# Designing a minibinder for Nudix motif 5

The target is Nudix (nucleoside diphosphate linked moiety X)-type motif 5.

Target sequence: NSAADGVGIIALLKRTLHKDCVVLVKQFRPPMGCHTLEFPAGLIDDNESAETAALRELKEETGYKGEVVGVTPVTCLDPGLSNCTTNIVMVNINGDDIENINPTQQLGKISDMNNAAVMYQSIIVLSLCL

Starting binder: DEVLARFKQIMINIQILVFYGMMSKETFKKIMKALAKYVEKETKDDKEFQKRFKKMKEKFEDLADDEGLSNEEKIKILEEMKKQ

Structure prediction before any mutation:
Amino acid sequence: NSAADGVGIIALLKRTLHKDCVVLVKQFRPPMGCHTLEFPAGLIDDNESAETAALRELKEETGYKGEVVGVTPVTCLDPGLSNCTTNIVMVNINGDDIENINPTQQLGKISDMNNAAVMYQSIIVLSLCL
Amino acid sequence: DEVLARFKQIMINIQILVFYGMMSKETFKKIMKALAKYVEKETKDDKEFQKRFKKMKEKFEDLADDEGLSNEEKIKILEEMKKQ
Repeated sequence: NSAADGVGIIALLKRTLHKDCVVLVKQFRPPMGCHTLEFPAGLIDDNESAETAALRELKEETGYKGEVVGVTPVTCLDPGLSNCTTNIVMVNINGDDIENINPTQQLGKISDMNNAAVMYQSIIVLSLCL
Repeated sequence: DEVLARFKQIMINIQILVFYGMMSKETFKKIMKALAKYVEKETKDDKEFQKRFKKMKEKFEDLADDEGLSNEEKIKILEEMKKQ
């Protein structure tokens, strides 16, 4: 009821003896004809918390397993229409976890939707080291 | 210019984290620096874009350093910056 329509995910990749990195994705956007750099994001499913949606979308888009650090109040400042609301979810990724050493995207789950496969075929994971 | 708007959205999102105390100003500035290096590399031949990006980055950094505004006031400022 008070949950937003979607989540934006700010994930920090933390590894011992390495600088922290922020995780982003590059996506091809057909209306723009180019790739854009964005934080991972997605819609919150029915009966799903913002936290669960954020971890699910992060895993699907990047292959990383994360842990929620915090969730912002609902805002209307994320990409989308004015009636589209978001929670911003901060996530830590333990890069030393064996599940995160060779992350594998799960784009097939998203690509089974009608035109979703075209939207997500060129999602490239990028880590910007701080 | 839609590319610049996507970078603006990145900056808005991390600024919101700073406003709610979920991200330190230091971490915010490190991310902004990393983005600037990425943009400089990816847009070597587009000085106008680099100038516009840098000006936008400075506005967000100034807002993050502002100690005198409430979260409500800062959110309103972000709403105005999004429209630009």

All structures and binding outcomes here are computed, not measured.

## The binder's loop and flanking helices

What do M22W in the binder's loop and I31V in helix 2 do to the starting design?

Prediction: The modelled interface deteriorates. Binder M22 lies across target G70, V71, T72 and M90, whereas W22 reaches V69 but leaves V71 and T72, perhaps because a rigid ring fits less well. Binder V31 still meets target L130. The starting design remains the reference, meaning the best design so far, and changes carry forward only when they improve on it.

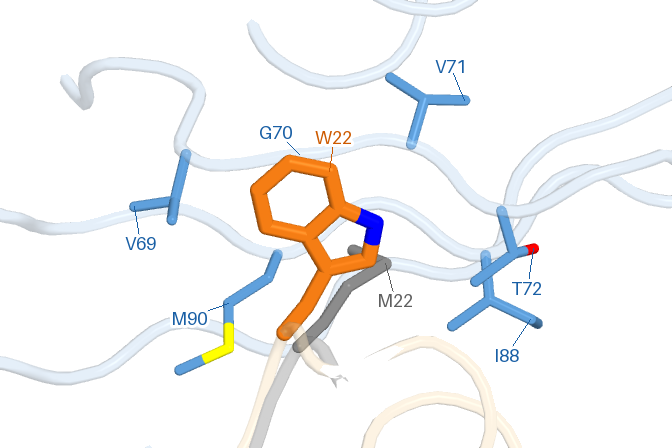
M22W beside target V69 to T72 and M90, with the old side chain gray, the new one orange and target residues blue. Throughout, dashed lines are the polar contacts of just the one model drawn; the description keeps to bonds found in a majority of the models.

How does the binder fare with Y38V in helix 2, plus I75Y and E79L in helix 4?

Prediction: The calculation disfavors this candidate. Binder Y38 spans target L37, L126 and L128, but valine reaches only L128. Binder Y75 trades contact with target L77 for a backbone hydrogen bond to C76, while binder L79 stays against L77. Lost hydrophobic coverage may outweigh the new bond.

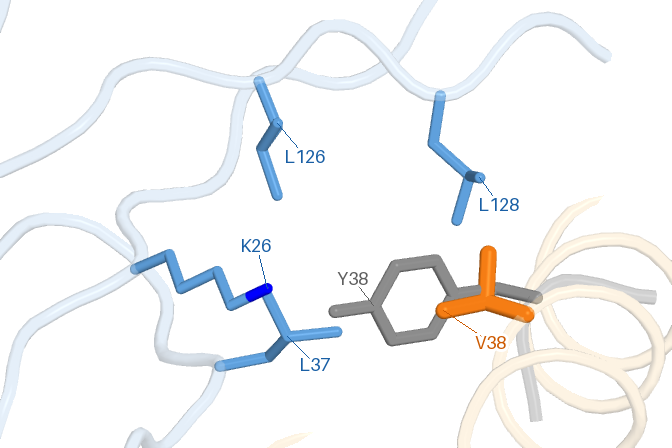
Y38V with target K26, L37, L126 and L128.

What follows from F7V and I16L, both in binder helix 1?

Prediction: The modelled interface is about as good as before. Binder V7 only grazes target L37, which F7 rested against, and binder L16 keeps target L77 but loses T72. Those losses may be minor, or offset by a new salt bridge from binder E42 to target K26.

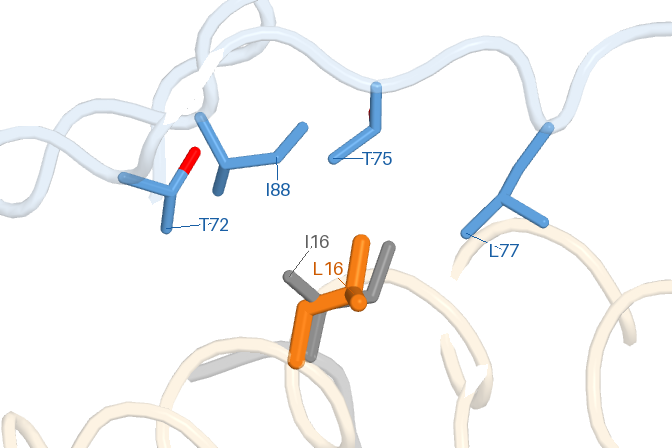
I16L with target T72, T75, L77 and I88.

## The start of helix 1

What happens with binder R6W in helix 1 and E79W in helix 4?

Prediction: This candidate is less likely to bind, by the model. Binder W6 touches target T36 and L37 but cannot keep arginine's salt bridge to E38. Binder W79 stays on target L77. Binder F7, I10 and I16 each lose contact, suggesting that the bulky rings disturb their surroundings.

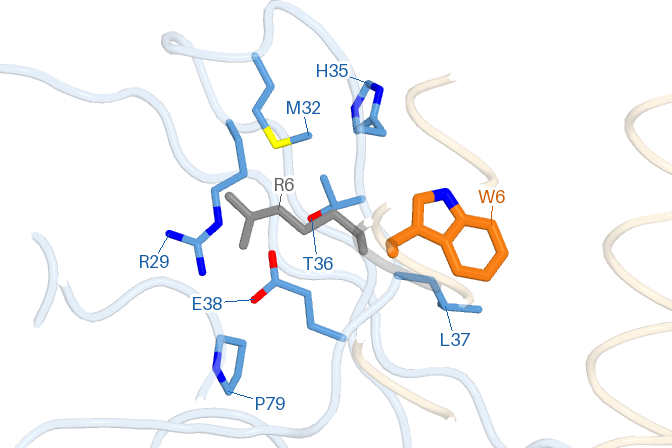
R6W with target R29, T36, L37 and E38.

How does E2H, near the binder's N-terminus, compare with the reference?

Prediction: The modelled interface improves, and E2H joins the reference. Both side chains rest against target M32, so the contacts do not explain the gain. A largely neutral ring may suit methionine better than a carboxylate does.

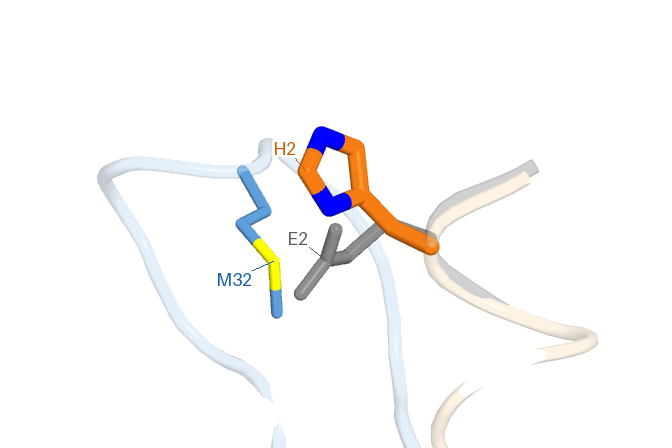
E2H beside target M32.

## The middle of helix 1 and the loop

What is the effect of M23V in the binder's loop?

Prediction: It is disfavored by the calculation. Binder M23 only brushes target I10 and M90, and valine sits more firmly on M90. However, binder I10 loses target L24, so the branched side chain may shift the nearby packing.

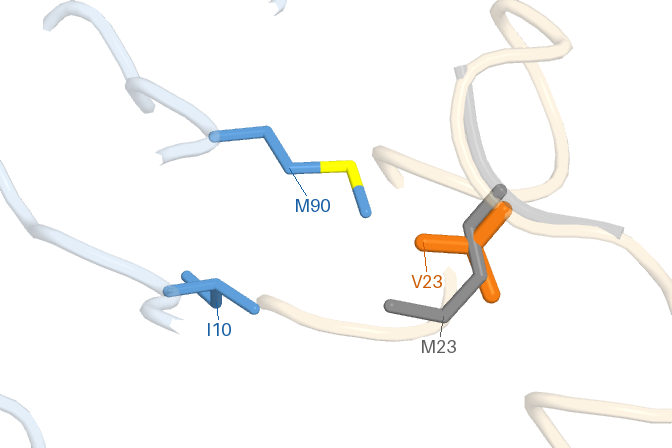
M23V with target I10 and M90.

What comes of combining I10L, I14W and L17M along binder helix 1?

Prediction: The modelled interface deteriorates. Binder L10 keeps target L37, E38 and F39 but gives up L24. Binder W14 extends beyond target F39 to I10 and L24, and binder M17 adds target T72. Meanwhile, binder R6 loses its packing against target E38, and binder M22 leaves target M90. Added bulk may displace useful neighbors.

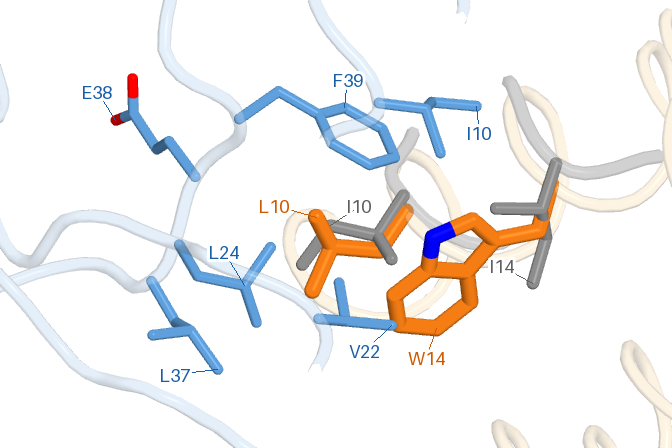
I10L and I14W with target I10, V22, L24, L37 and F39.

How does the model treat binder I10Y in helix 1 together with M23Y in the loop?

Prediction: Binding becomes far less likely, by the model. The binder shifts position, and its Y10 abandons target L24, L37 and E38, lying instead against G8, F39 and L77. Binder Y23 meets target M90. The space that holds isoleucine may be too tight for tyrosine, though either change could contribute.

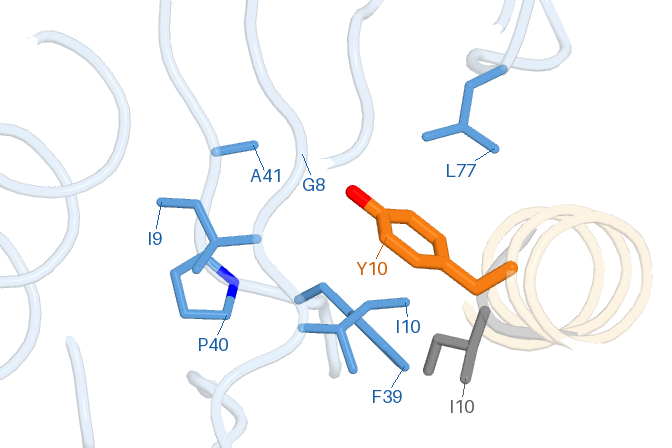
I10Y with target G8, F39 and L77.

And what about binder I10T, paired with T27Y in helix 2?

Prediction: The calculation disfavors the pair. Of isoleucine's partners, the smaller, more polar T10 retains only target F39. Binder Y27, replacing a threonine that skims target L130, contacts L12 and L130 and hydrogen-bonds to D20, but binder K30 loses L130. These peripheral gains apparently cannot make up for the losses.

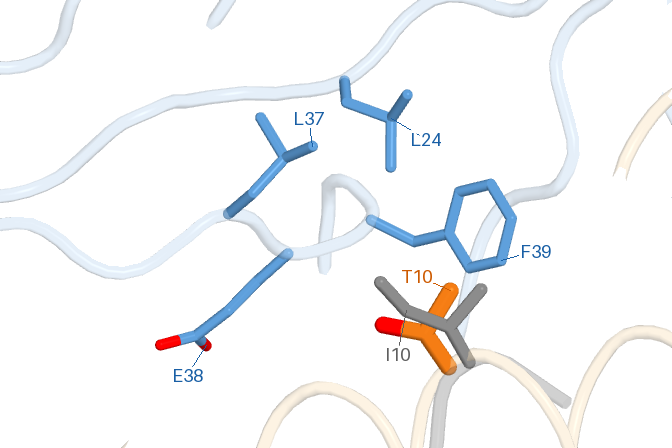
I10T with target L24, L37, E38 and F39.

## Helix 2 and neighboring positions

What does the charge reversal K33D in binder helix 2 do?

Prediction: The modelled interface is essentially unchanged. Neither side chain makes lasting contact with the target, which probably explains why the charge matters so little.

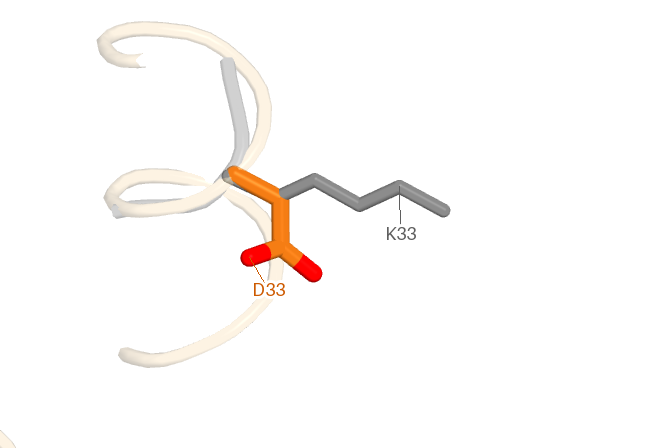
K33D, with no target residue near enough to draw.

What results from I14Q alone in binder helix 1?

Prediction: The candidate is less likely to bind, by the model. Isoleucine rests against target F39, whereas glutamine only skims target I10 and F39. Binder I10 also loses target L24, and binder I12 and I16 lose target L77. A polar amide seems poorly suited to this hydrophobic surface.

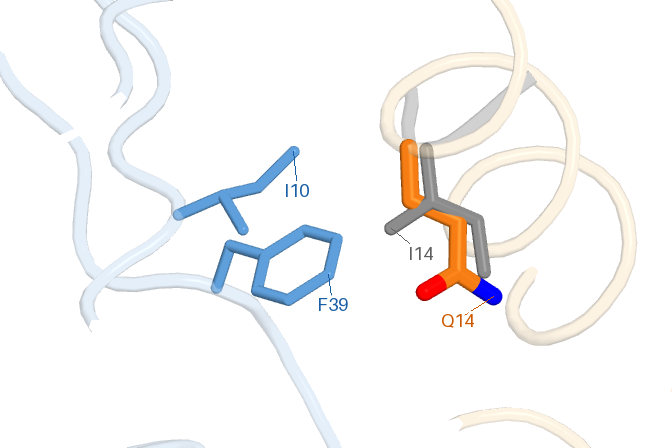
I14Q with target I10 and F39.

How do binder M22S in the loop and K30V in helix 2 fare?

Prediction: They are strongly disfavored by the calculation, which cannot place the binder reliably. In the reference, binder M22 covers target G70 to T72 and M90, and binder K30 lies against target L130. Shortening both may remove important support, but there are no trustworthy new contacts to check.

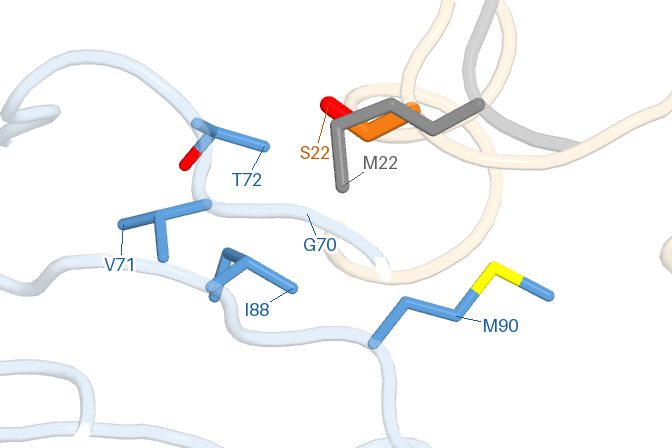
M22S laid onto the earlier design's pose, with target G70, V71, T72 and M90.

What happens when binder A34R and L35Y in helix 2 accompany K82N in helix 4?

Prediction: The modelled interface deteriorates sharply. Binder A34 and L35 have only glancing contacts, while R34 and Y35 hydrogen-bond to the target backbone at C129 and L37, respectively. Binder N82 keeps target L77 and bonds to the backbone of C76. Yet binder R6, F7 and I10 lose target T36, L37 and L24, respectively, suggesting that the larger side chains unseat helix 1.

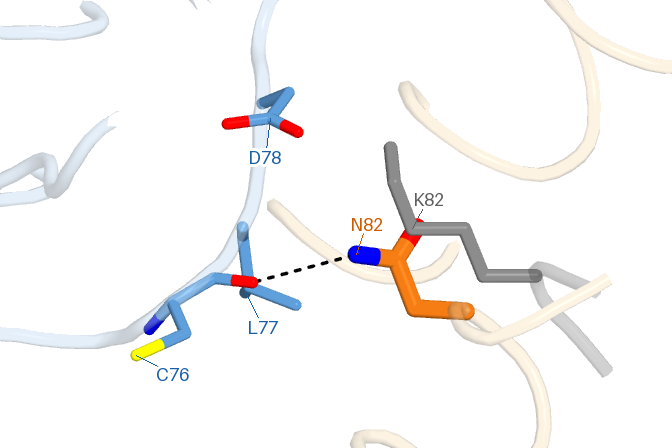
K82N with target C76, L77 and D78.

What is the effect of I31S alone in binder helix 2?

Prediction: The calculation disfavors it. Isoleucine sits against target V22 and L130, which serine hardly reaches, and several helix 1 contacts disappear too. This nonpolar patch appears to need a substantial hydrophobic partner.

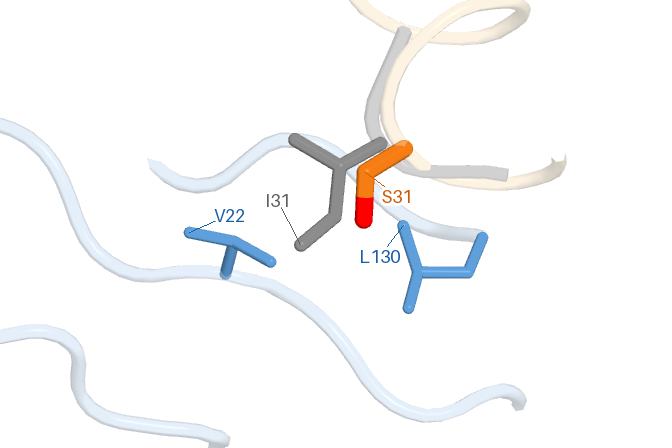
I31S with target V22 and L130.

## The helix 1 face and surrounding contacts

How does binder I14W behave on its own?

Prediction: It is much less likely to bind, by the model. Tryptophan leaves target F39 for target I10, V22 and L24, while binder I10 again loses L24. The ring probably crowds this site, although the contacts leave unclear why it costs more alone than alongside I10L and L17M.

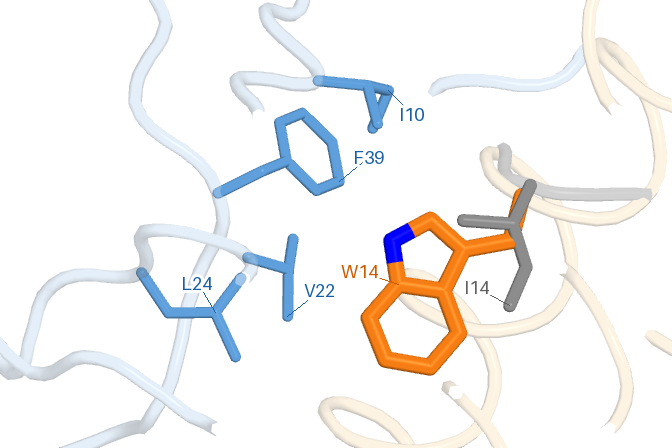
I14W with target I10, V22, L24 and F39.

What follows from binder N13E in helix 1 and K82A in helix 4?

Prediction: The calculation favors the pair, and both enter the reference. Binder E13 meets target F39 and I88 just as asparagine did, and binder A82 keeps target L77. Binder I16 loses target T72, so the contacts offer no clear explanation. Both new residues form helices readily, which might help.

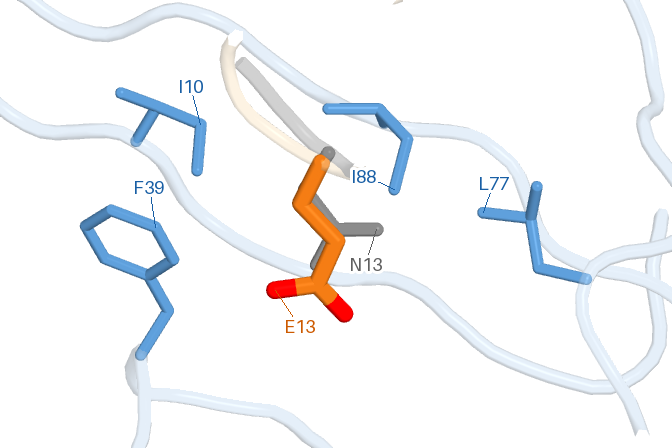
N13E with target I10, F39, L77 and I88.

What do binder I14A and Y20H in helix 1 do together with M22I in the loop?

Prediction: The modelled interface improves, and all three carry forward. Each keeps its target partners: A14 has F39, H20 has T72 and P73, and I22 has G70 to T72 and M90. Binder M23 settles against target M90, and binder E79 hydrogen-bonds to target T75. Binder R6 loses both its salt bridge to target E38 and its proximity to the like-charged R29. More compact side chains may allow closer seating, but no single change can be credited.

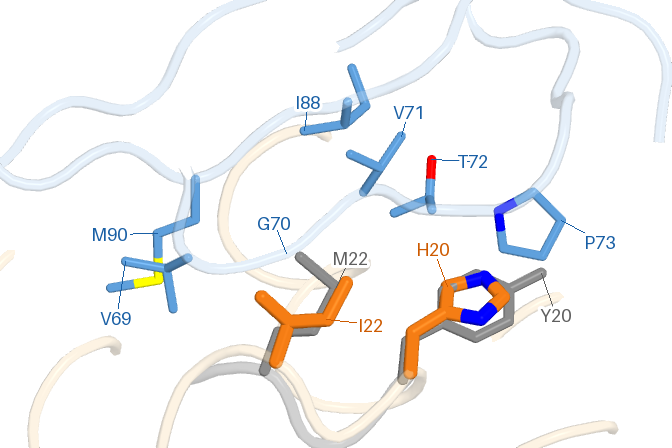
M22I and Y20H with target G70 to P73 and M90.

How does the binder respond to K30Y, I31A and L35N, all in helix 2?

Prediction: The calculation strongly disfavors this candidate and finds no dependable binding position. In the reference, binder K30 and I31 cover target L130, I31 also meets target V22, and binder L35 brushes target L24, L37 and L128. Lost hydrophobic surface is a plausible cause, consistent with I31S.

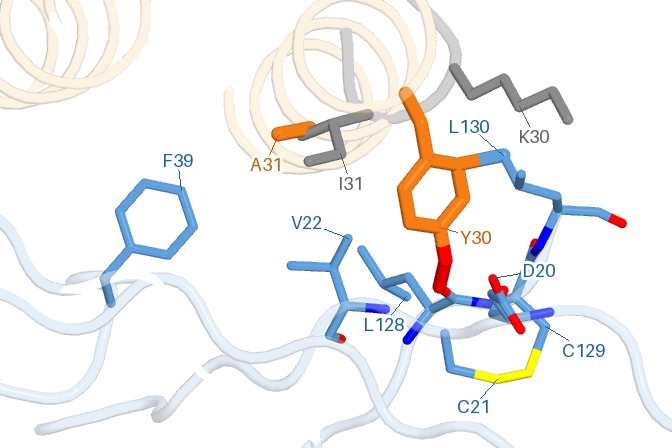
K30Y and I31A with target V22, L128, C129 and L130.

What does R6Q in binder helix 1 do?

Prediction: Binding is about equally likely, by the model, so the reference keeps R6. Glutamine gives up arginine's contacts with target T36 and E38 but preserves its hydrogen bond to the backbone of L37. Positive charge seems dispensable here in this reference.

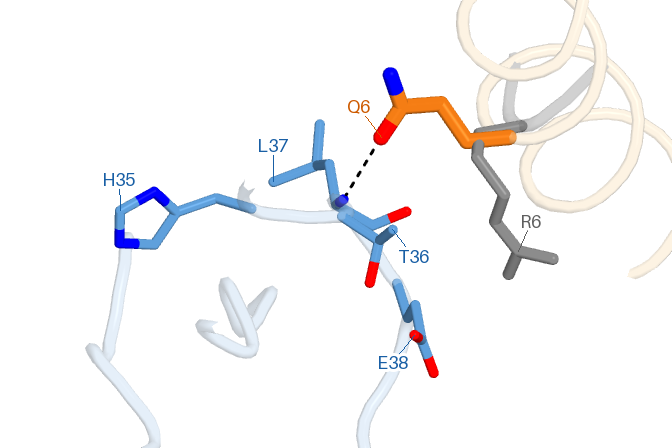
R6Q with target T36, L37 and E38.

## What this target wants from a binder

The best design carries E2H, N13E, I14A, Y20H, M22I and K82A. The calculation favors it far above the start and models its interface confidently.

Final binder: DHVLARFKQIMIEAQILVFHGIMSKETFKKIMKALAKYVEKETKDDKEFQKRFKKMKEKFEDLADDEGLSNEEKIKILEEMAKQ

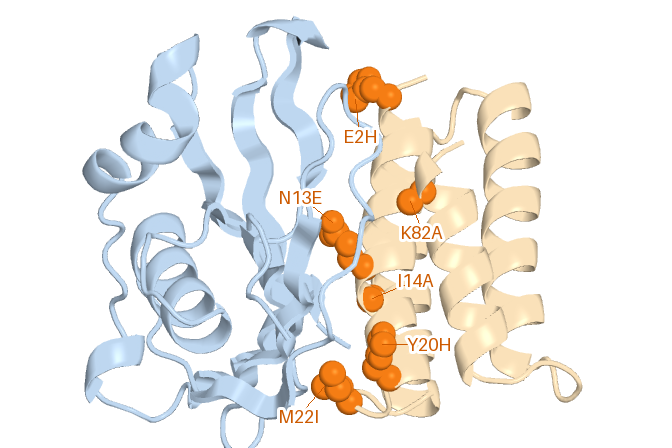
The final complex, with the target pale blue, the binder pale orange and side chains that differ from the start as orange spheres.

The predictions favor a closely fitted, mostly hydrophobic face. Binder I10 lies against target L24, L37, E38 and F39, and every candidate replacing it fares worse, though always with other changes present. Binder position 14, beside target F39, suits a small or medium nonpolar side chain, while binder L17 covers target I10, I88 and M90.

In the binder's loop, the model favors designs with isoleucine or methionine at 22, along target G70 to T72, and methionine at 23. In helix 2, it favors keeping I31 against target V22 and L130, and Y38 across target L37, L126 and L128.

At the binder's edges, histidine is favored at 2, arginine and glutamine serve equally at 6, and position 33 accepts either charge. E13, H20 and A82 are supported only in combinations.

The predictions argue against tryptophan or glutamine at binder position 14, valine at 23 and serine at 31. They also discourage adding contacts that dislodge binder I10 from its hydrophobic partners.